# Designing a minibinder for an Lrp/AsnC family regulator

An aspartate on a β-strand, flanked by valine, threonine and isoleucine, is the landmark of this site on a bacterial Lrp/AsnC family transcriptional regulator. A helix and several loops surround the strand, and a 78-residue minibinder faces them with two helices.

The target sequence is: MAIMFKGETMKACAYILISVSVGKARQVFESLGKLPEVKQVDAISGPYDIIVRIEAFDFSVIGALVLDKIQAIEGVVDTITCHVIPMEN

The starting binder is: SEEKRRLERRLRRLRIIIRILKILARRVHYRIEELEAAGGGYEEEIAFLKRVLRILRRLAQDAIDYQGEVQIQLVNAP

Every structure and outcome here is a computed prediction, and none has been tested in the laboratory. Each mutant is made from the running best, initially the starting binder, and compared with it. Substituted positions always belong to the binder.

## Around the target's strand and histidine

What follows from E to T at position 33 with D to V at position 65? Binder E33 only grazes target S21, while binder D65 hydrogen-bonds to target H83.

The pair is predicted to diminish binding and is dropped. T33 finds no lasting partner, V65 rests against target F59, S60 and H83, and binder V75 loses touch with target M87. The new packing may not repay what is lost, though neither substitution can be singled out.

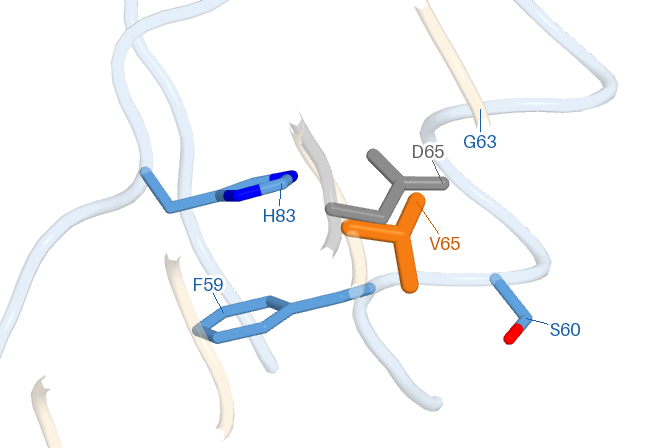
D to V at position 65 near target F59, S60, G63 and H83, with the old side chain gray, the new one orange and target residues blue. In every panel, a dashed line is a polar contact in that particular model; only those that persist from model to model count as bonds in the text.

How does D to G at position 65 fare with Q to E at position 71? Binder D65 has its bond to target H83, and binder Q71 lies against target I85.

Predicted affinity is far lower, and the mutant cannot be placed reliably on the target. Glycine may loosen the second helix, and glutamate may put a charge beside a hydrophobic side chain.

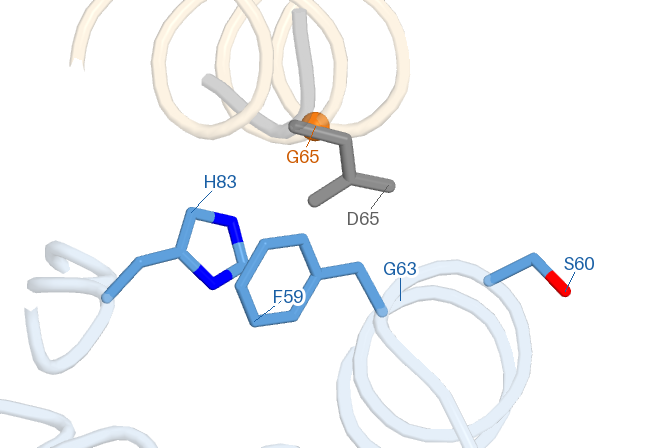
D to G at position 65 beside target F59, S60, G63 and H83.

What about H to E at position 29 and R to D at position 57? Binder H29 touches target V77. Binder R57 lies along target Q71 and hydrogen-bonds to the backbone of V77.

This mutant underperforms badly in silico, with no dependable binding arrangement. Aspartate cannot replace arginine as a hydrogen-bond donor, and two new acids near target D78 may also be repelled.

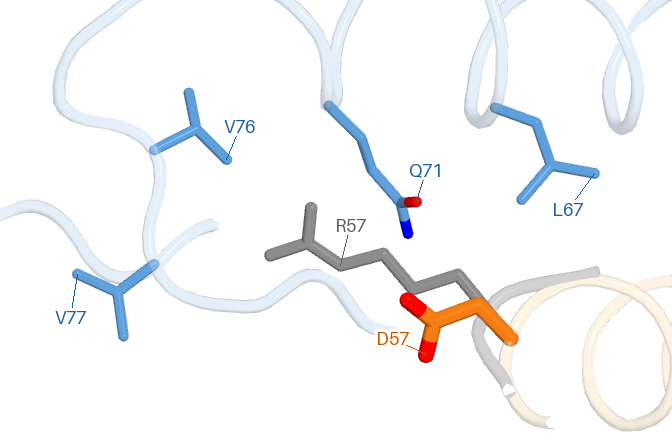
R to D at position 57 with target L67, Q71, V76 and V77.

Where do K to M at position 22 and R to H at position 58 lead? Binder K22 forms a salt bridge with target D78 and a hydrogen bond to the backbone of T79. Binder R58 leans on target L67.

The substitutions are expected to reduce affinity, and the modelled complex becomes uncertain. Methionine has roughly lysine's length but can make neither polar contact, a plausible cost, although H58 may contribute.

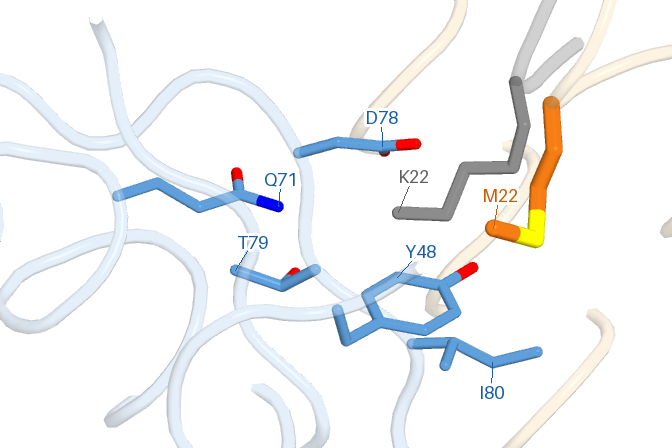
K to M at position 22 among target Y48, Q71, D78, T79 and I80.

What does K to D at position 22 do alone? The lysine's partners are again target D78 and T79.

It is predicted to diminish binding sharply, and no trustworthy placement emerges. A short acid replaces a long base opposite target D78, probably turning attraction into repulsion. The starting binder remains the running best.

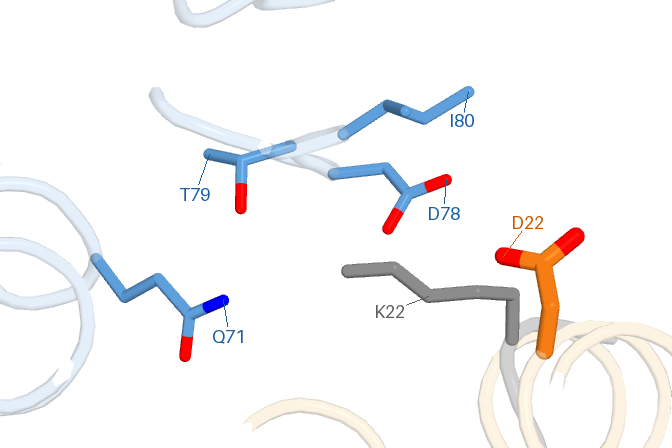
K to D at position 22 near target Q71, D78, T79 and I80.

How does K to R at position 22 combine with G to F at position 68? Binder K22 pairs with target D78 and T79, and binder G68 scarcely reaches target F59 and I85.

The mutant outperforms the start in silico and becomes the running best. R22 keeps the salt bridge, hydrogen-bonds to target Y48 and lies against I80. F68 meets target F59, H83 and I85, while binder I72 loses F59 and I85 and binder V75 loses M87. Arginine's broad charged tip and the ring filling the space above glycine could both help.

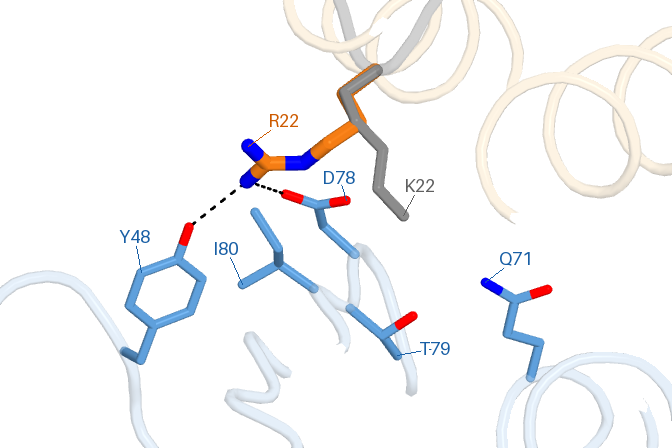
K to R at position 22 with target Y48, Q71, D78, T79 and I80.

What comes of R to S at position 22 and E to S at position 33? Binder R22 engages target Y48, D78 and I80, and binder E33 now hydrogen-bonds to target S21.

Predicted affinity falls steeply, and the binder's position is unresolved. Serine is probably too short to reach the old partners from either position.

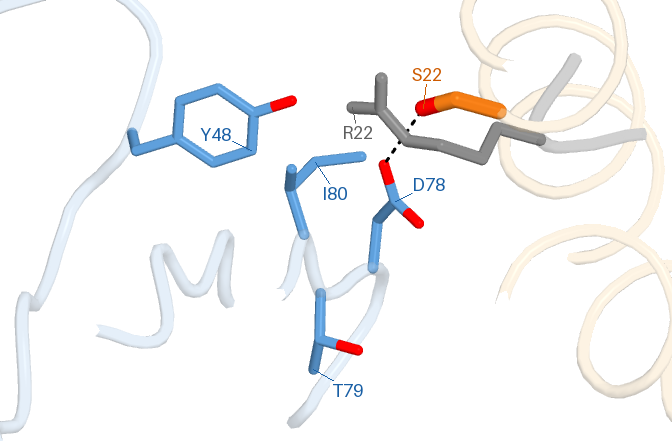
R to S at position 22 facing target Y48, D78, T79 and I80.

What is the effect of D to S at position 65 with F to E at position 68? Binder D65 bonds to target H83, and binder F68 sits among target F59, H83 and I85.

The pair is expected to reduce affinity greatly and yields no credible complex. Placing a carboxylate in a largely hydrophobic patch is a likely cause, but its effect cannot be separated from the serine's.

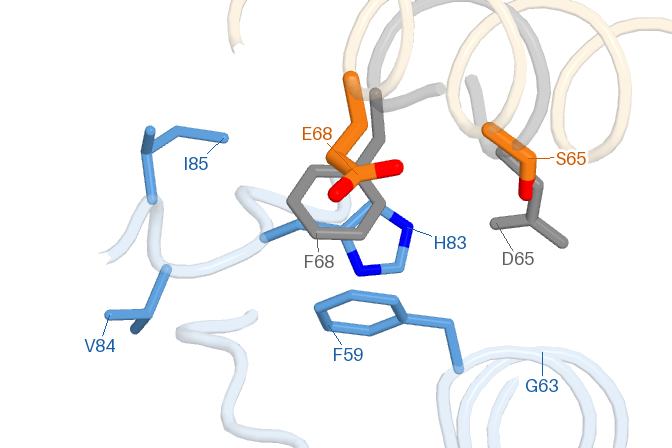
F to E at position 68 and D to S at position 65 near target F59, G63, H83, V84 and I85.

## The target's helix and the loops beside the strand

How does E to R at position 33 perform? The glutamate hydrogen-bonds to target S21.

This mutant underperforms in silico and is set aside. R33 also bonds to S21, so the contacts do not explain the loss.

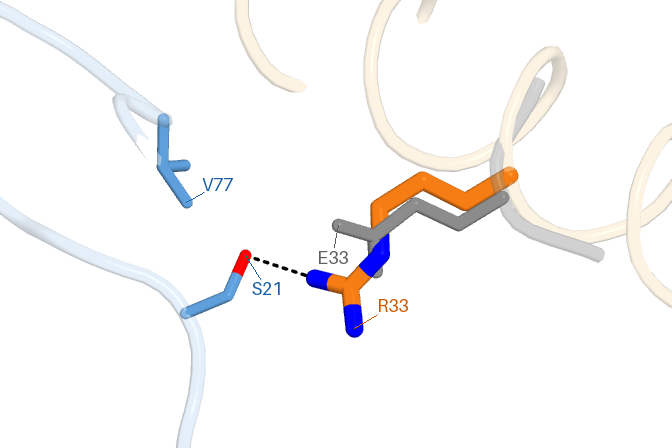
E to R at position 33 beside target S21 and V77.

What happens with R to V at position 58 and E to R at position 69? Binder R58 contacts target L67, and binder E69 contacts target F59.

Together they are predicted to boost binding, and both enter the running best. V58 still touches L67, R69 has no persistent target partner, and binder R54 gains a hydrogen bond to the backbone of target L67. Valine may suit the leucine better, or removing an acid beside F59 may help.

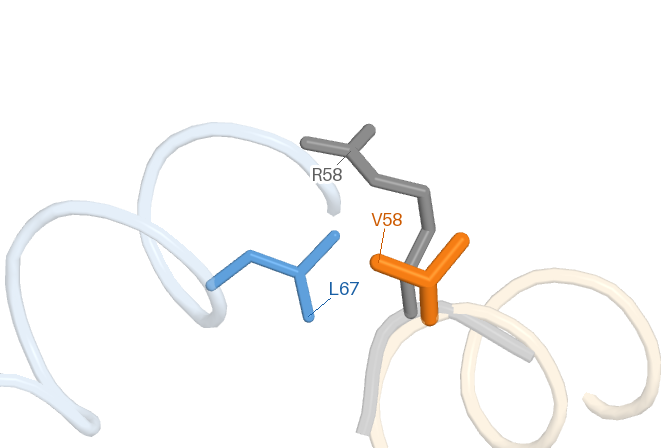
R to V at position 58 next to target L67.

What results from I to A at position 64 and F to I at position 68? Binder I64 covers target I80 and T81. Binder F68 touches target F59, H83 and I85, and here also M1 and I3.

Predicted affinity is about the same, so the running best stays. A64 only brushes target T81 and H83, while I68 keeps F59, H83 and I85. Binder Q61 picks up target V66, and binder I72 picks up P86. These gains may offset the smaller side chains, and position 68 seems not to require a ring.

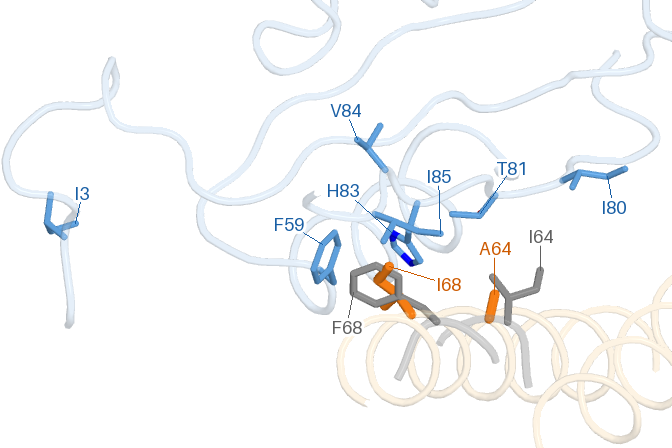
F to I at position 68 and I to A at position 64 with target I3, F59, I80, T81, H83, V84 and I85.

What does H to Y at position 29 bring? The histidine rests against target V77.

The substitution is expected to enhance affinity and is carried forward. Y29 lies across target V76 and V77 and hydrogen-bonds to S21 and the backbone of G75. The likely explanation is that its larger ring covers the valines while its hydroxyl reaches polar groups beyond histidine's range.

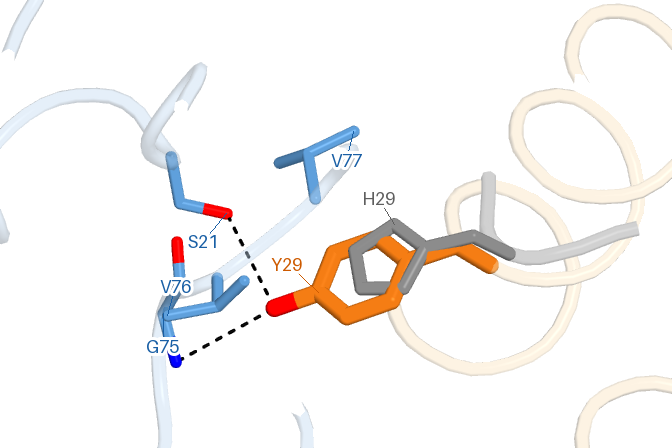
H to Y at position 29 among target S21, G75, V76 and V77.

How does the design respond to R to H at position 57? The arginine runs along target Q71 and now bonds to the backbone of both V76 and V77.

Predicted affinity is much lower. H57 touches and hydrogen-bonds to target Q71, but the backbone bonds disappear, and binder I64 loses target I80. Histidine appears too short to fasten the second helix to the strand.

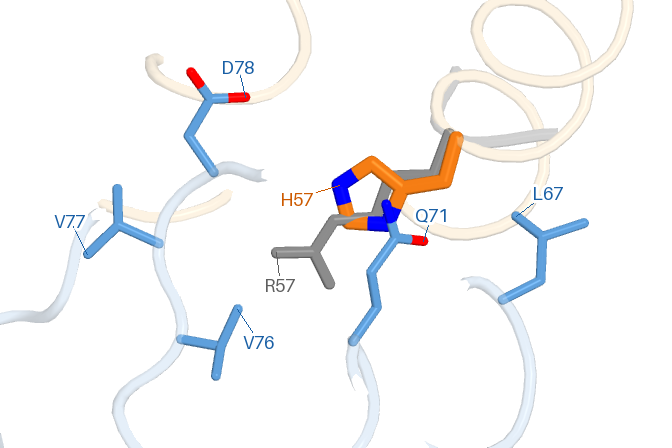
R to H at position 57 near target L67, Q71, V76, V77 and D78.

## Along the strand to the target's C-terminal loop

What about E to R at position 8 with D to F at position 65? Binder E8 makes no regular contact with the target, and binder D65 bonds to target H83.

The mutant performs about as well as the running best in silico and is not adopted. R8 stays clear of the target, and F65 settles against target F59 and S60. Binder Q61 gains target V66, but binder R54 loses its bond to L67 and binder I64 loses I80. Gains and losses may cancel.

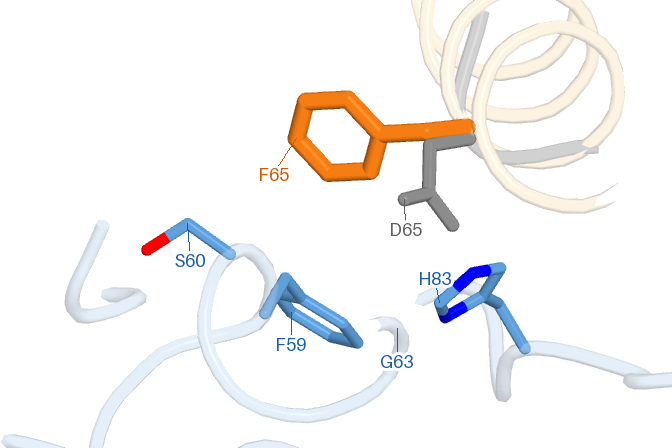
D to F at position 65 beside target F59, S60, G63 and H83.

How do R to K at position 22 and R to N at position 57 fare? Binder R22 contacts target Y48, D78 and I80, and binder R57 contacts target Q71 and the backbone of V76 and V77.

They are predicted to diminish binding severely, leaving the binder's placement in doubt. Lysine served at position 22 in the starting complex, whereas histidine alone at 57 was very costly. Suspicion therefore falls mainly on the short asparagine, though it is not tested separately.

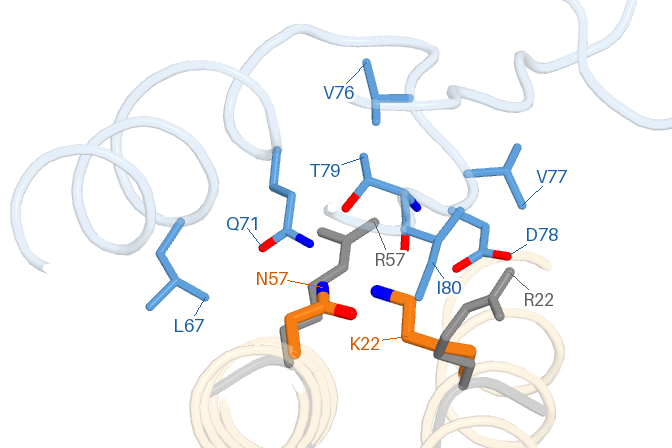
R to K at position 22 and R to N at position 57, laid onto the earlier design's pose, with target L67, Q71, V76, V77, D78, T79 and I80.

What does D to F at position 65 do by itself? The aspartate's partner is still target H83.

Predicted affinity is essentially unchanged, and D65 stays. F65 again meets target F59 and S60. Binder Q61 gains target V66 and binder V75 gains M87, while binder R54 loses its bond to L67. The hydrogen bond to H83 thus appears replaceable, at least by aromatic packing.

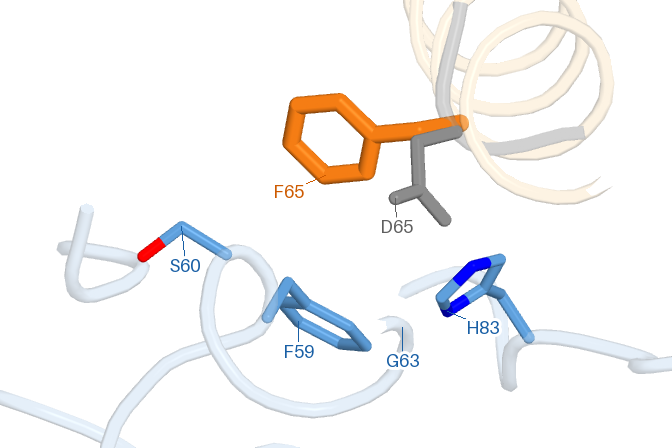
D to F at position 65 with target F59, S60, G63 and H83.

What is the result of V to Y at position 75? The valine only skims target I85, P86 and M87.

Little change in affinity is expected, and the valine is retained. Y75 makes firmer contact with I85 and M87, but packing at this edge, near the ends of both chains, may be too loose to matter.

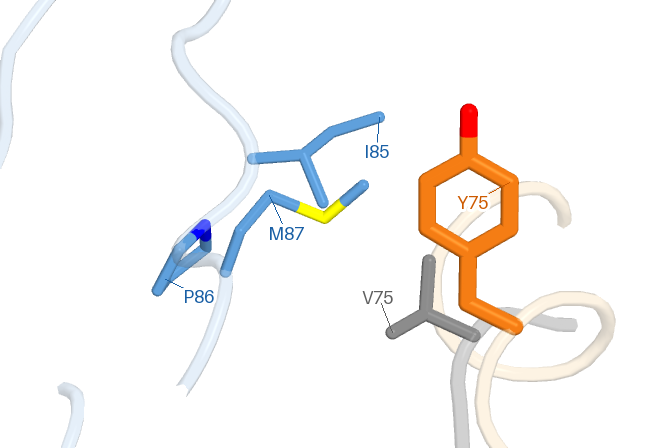
V to Y at position 75 near target I85, P86 and M87.

How does I to E at position 64 combine with V to Y at position 75? Binder I64 lies over target I80 and T81, and binder V75 lightly touches the target's I85 to M87 loop.

The mutant roughly ties with the running best in silico and does not replace it. Y75 again meets I85 and M87. E64 keeps the isoleucine's contacts and hydrogen-bonds to the side chain and backbone of target T81, but binder R22 loses its bonds to target Y48 and D78. Since Y75 alone changes little, the glutamate probably trades one set of polar contacts for another.

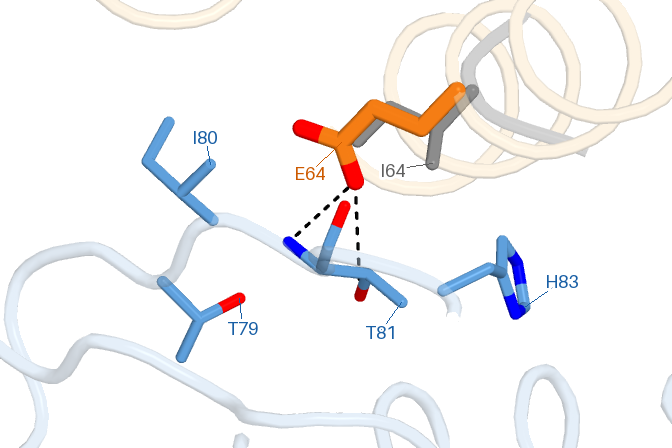
I to E at position 64 against target T79, I80, T81 and H83.

## What the target wants

The best design overall carries K to R at position 22, H to Y at position 29, R to V at position 58, G to F at position 68 and E to R at position 69. Its predicted affinity is far higher than the start's, and its interface is modelled with confidence.

Its sequence is: SEEKRRLERRLRRLRIIIRILRILARRVYYRIEELEAAGGGYEEEIAFLKRVLRILRVLAQDAIDYQFRVQIQLVNAP

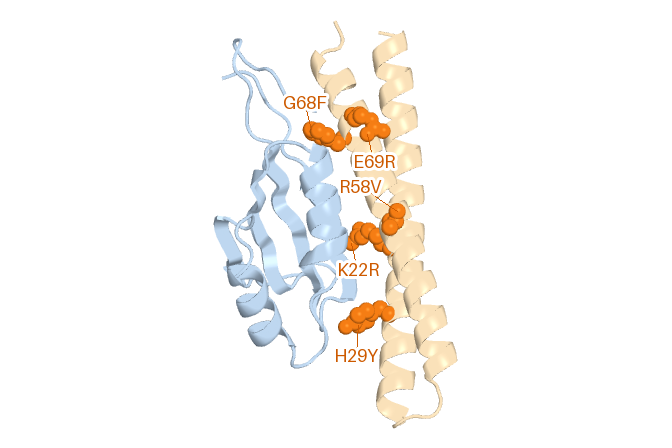
The final complex, with the target pale blue, the binder pale orange and the side chains that differ from the start as orange spheres.

The predictions favor a binder that grips the target's strand from both helices. Position 22 suits a long, basic side chain facing target D78, although one mutant holds level without that salt bridge. Position 57 calls for arginine, which reaches the backbone of target V76 and V77. At position 29, tyrosine covers those valines and bonds to the neighboring loops.

Hydrophobic side chains suit the rest of the site: phenylalanine or isoleucine at position 68 against target F59, H83 and I85, and valine at 58 against target L67, though these appear only in paired substitutions. Glutamate is preferred to arginine at 33. Positions 64, 65 and 75 accept some quite different side chains with no predicted gain.

The predictions argue most clearly against an acid at position 22 and a shorter side chain at 57. Paired substitutions also caution against serine or methionine at 22, acids at 29, 68 or 71, and glycine or serine at 65.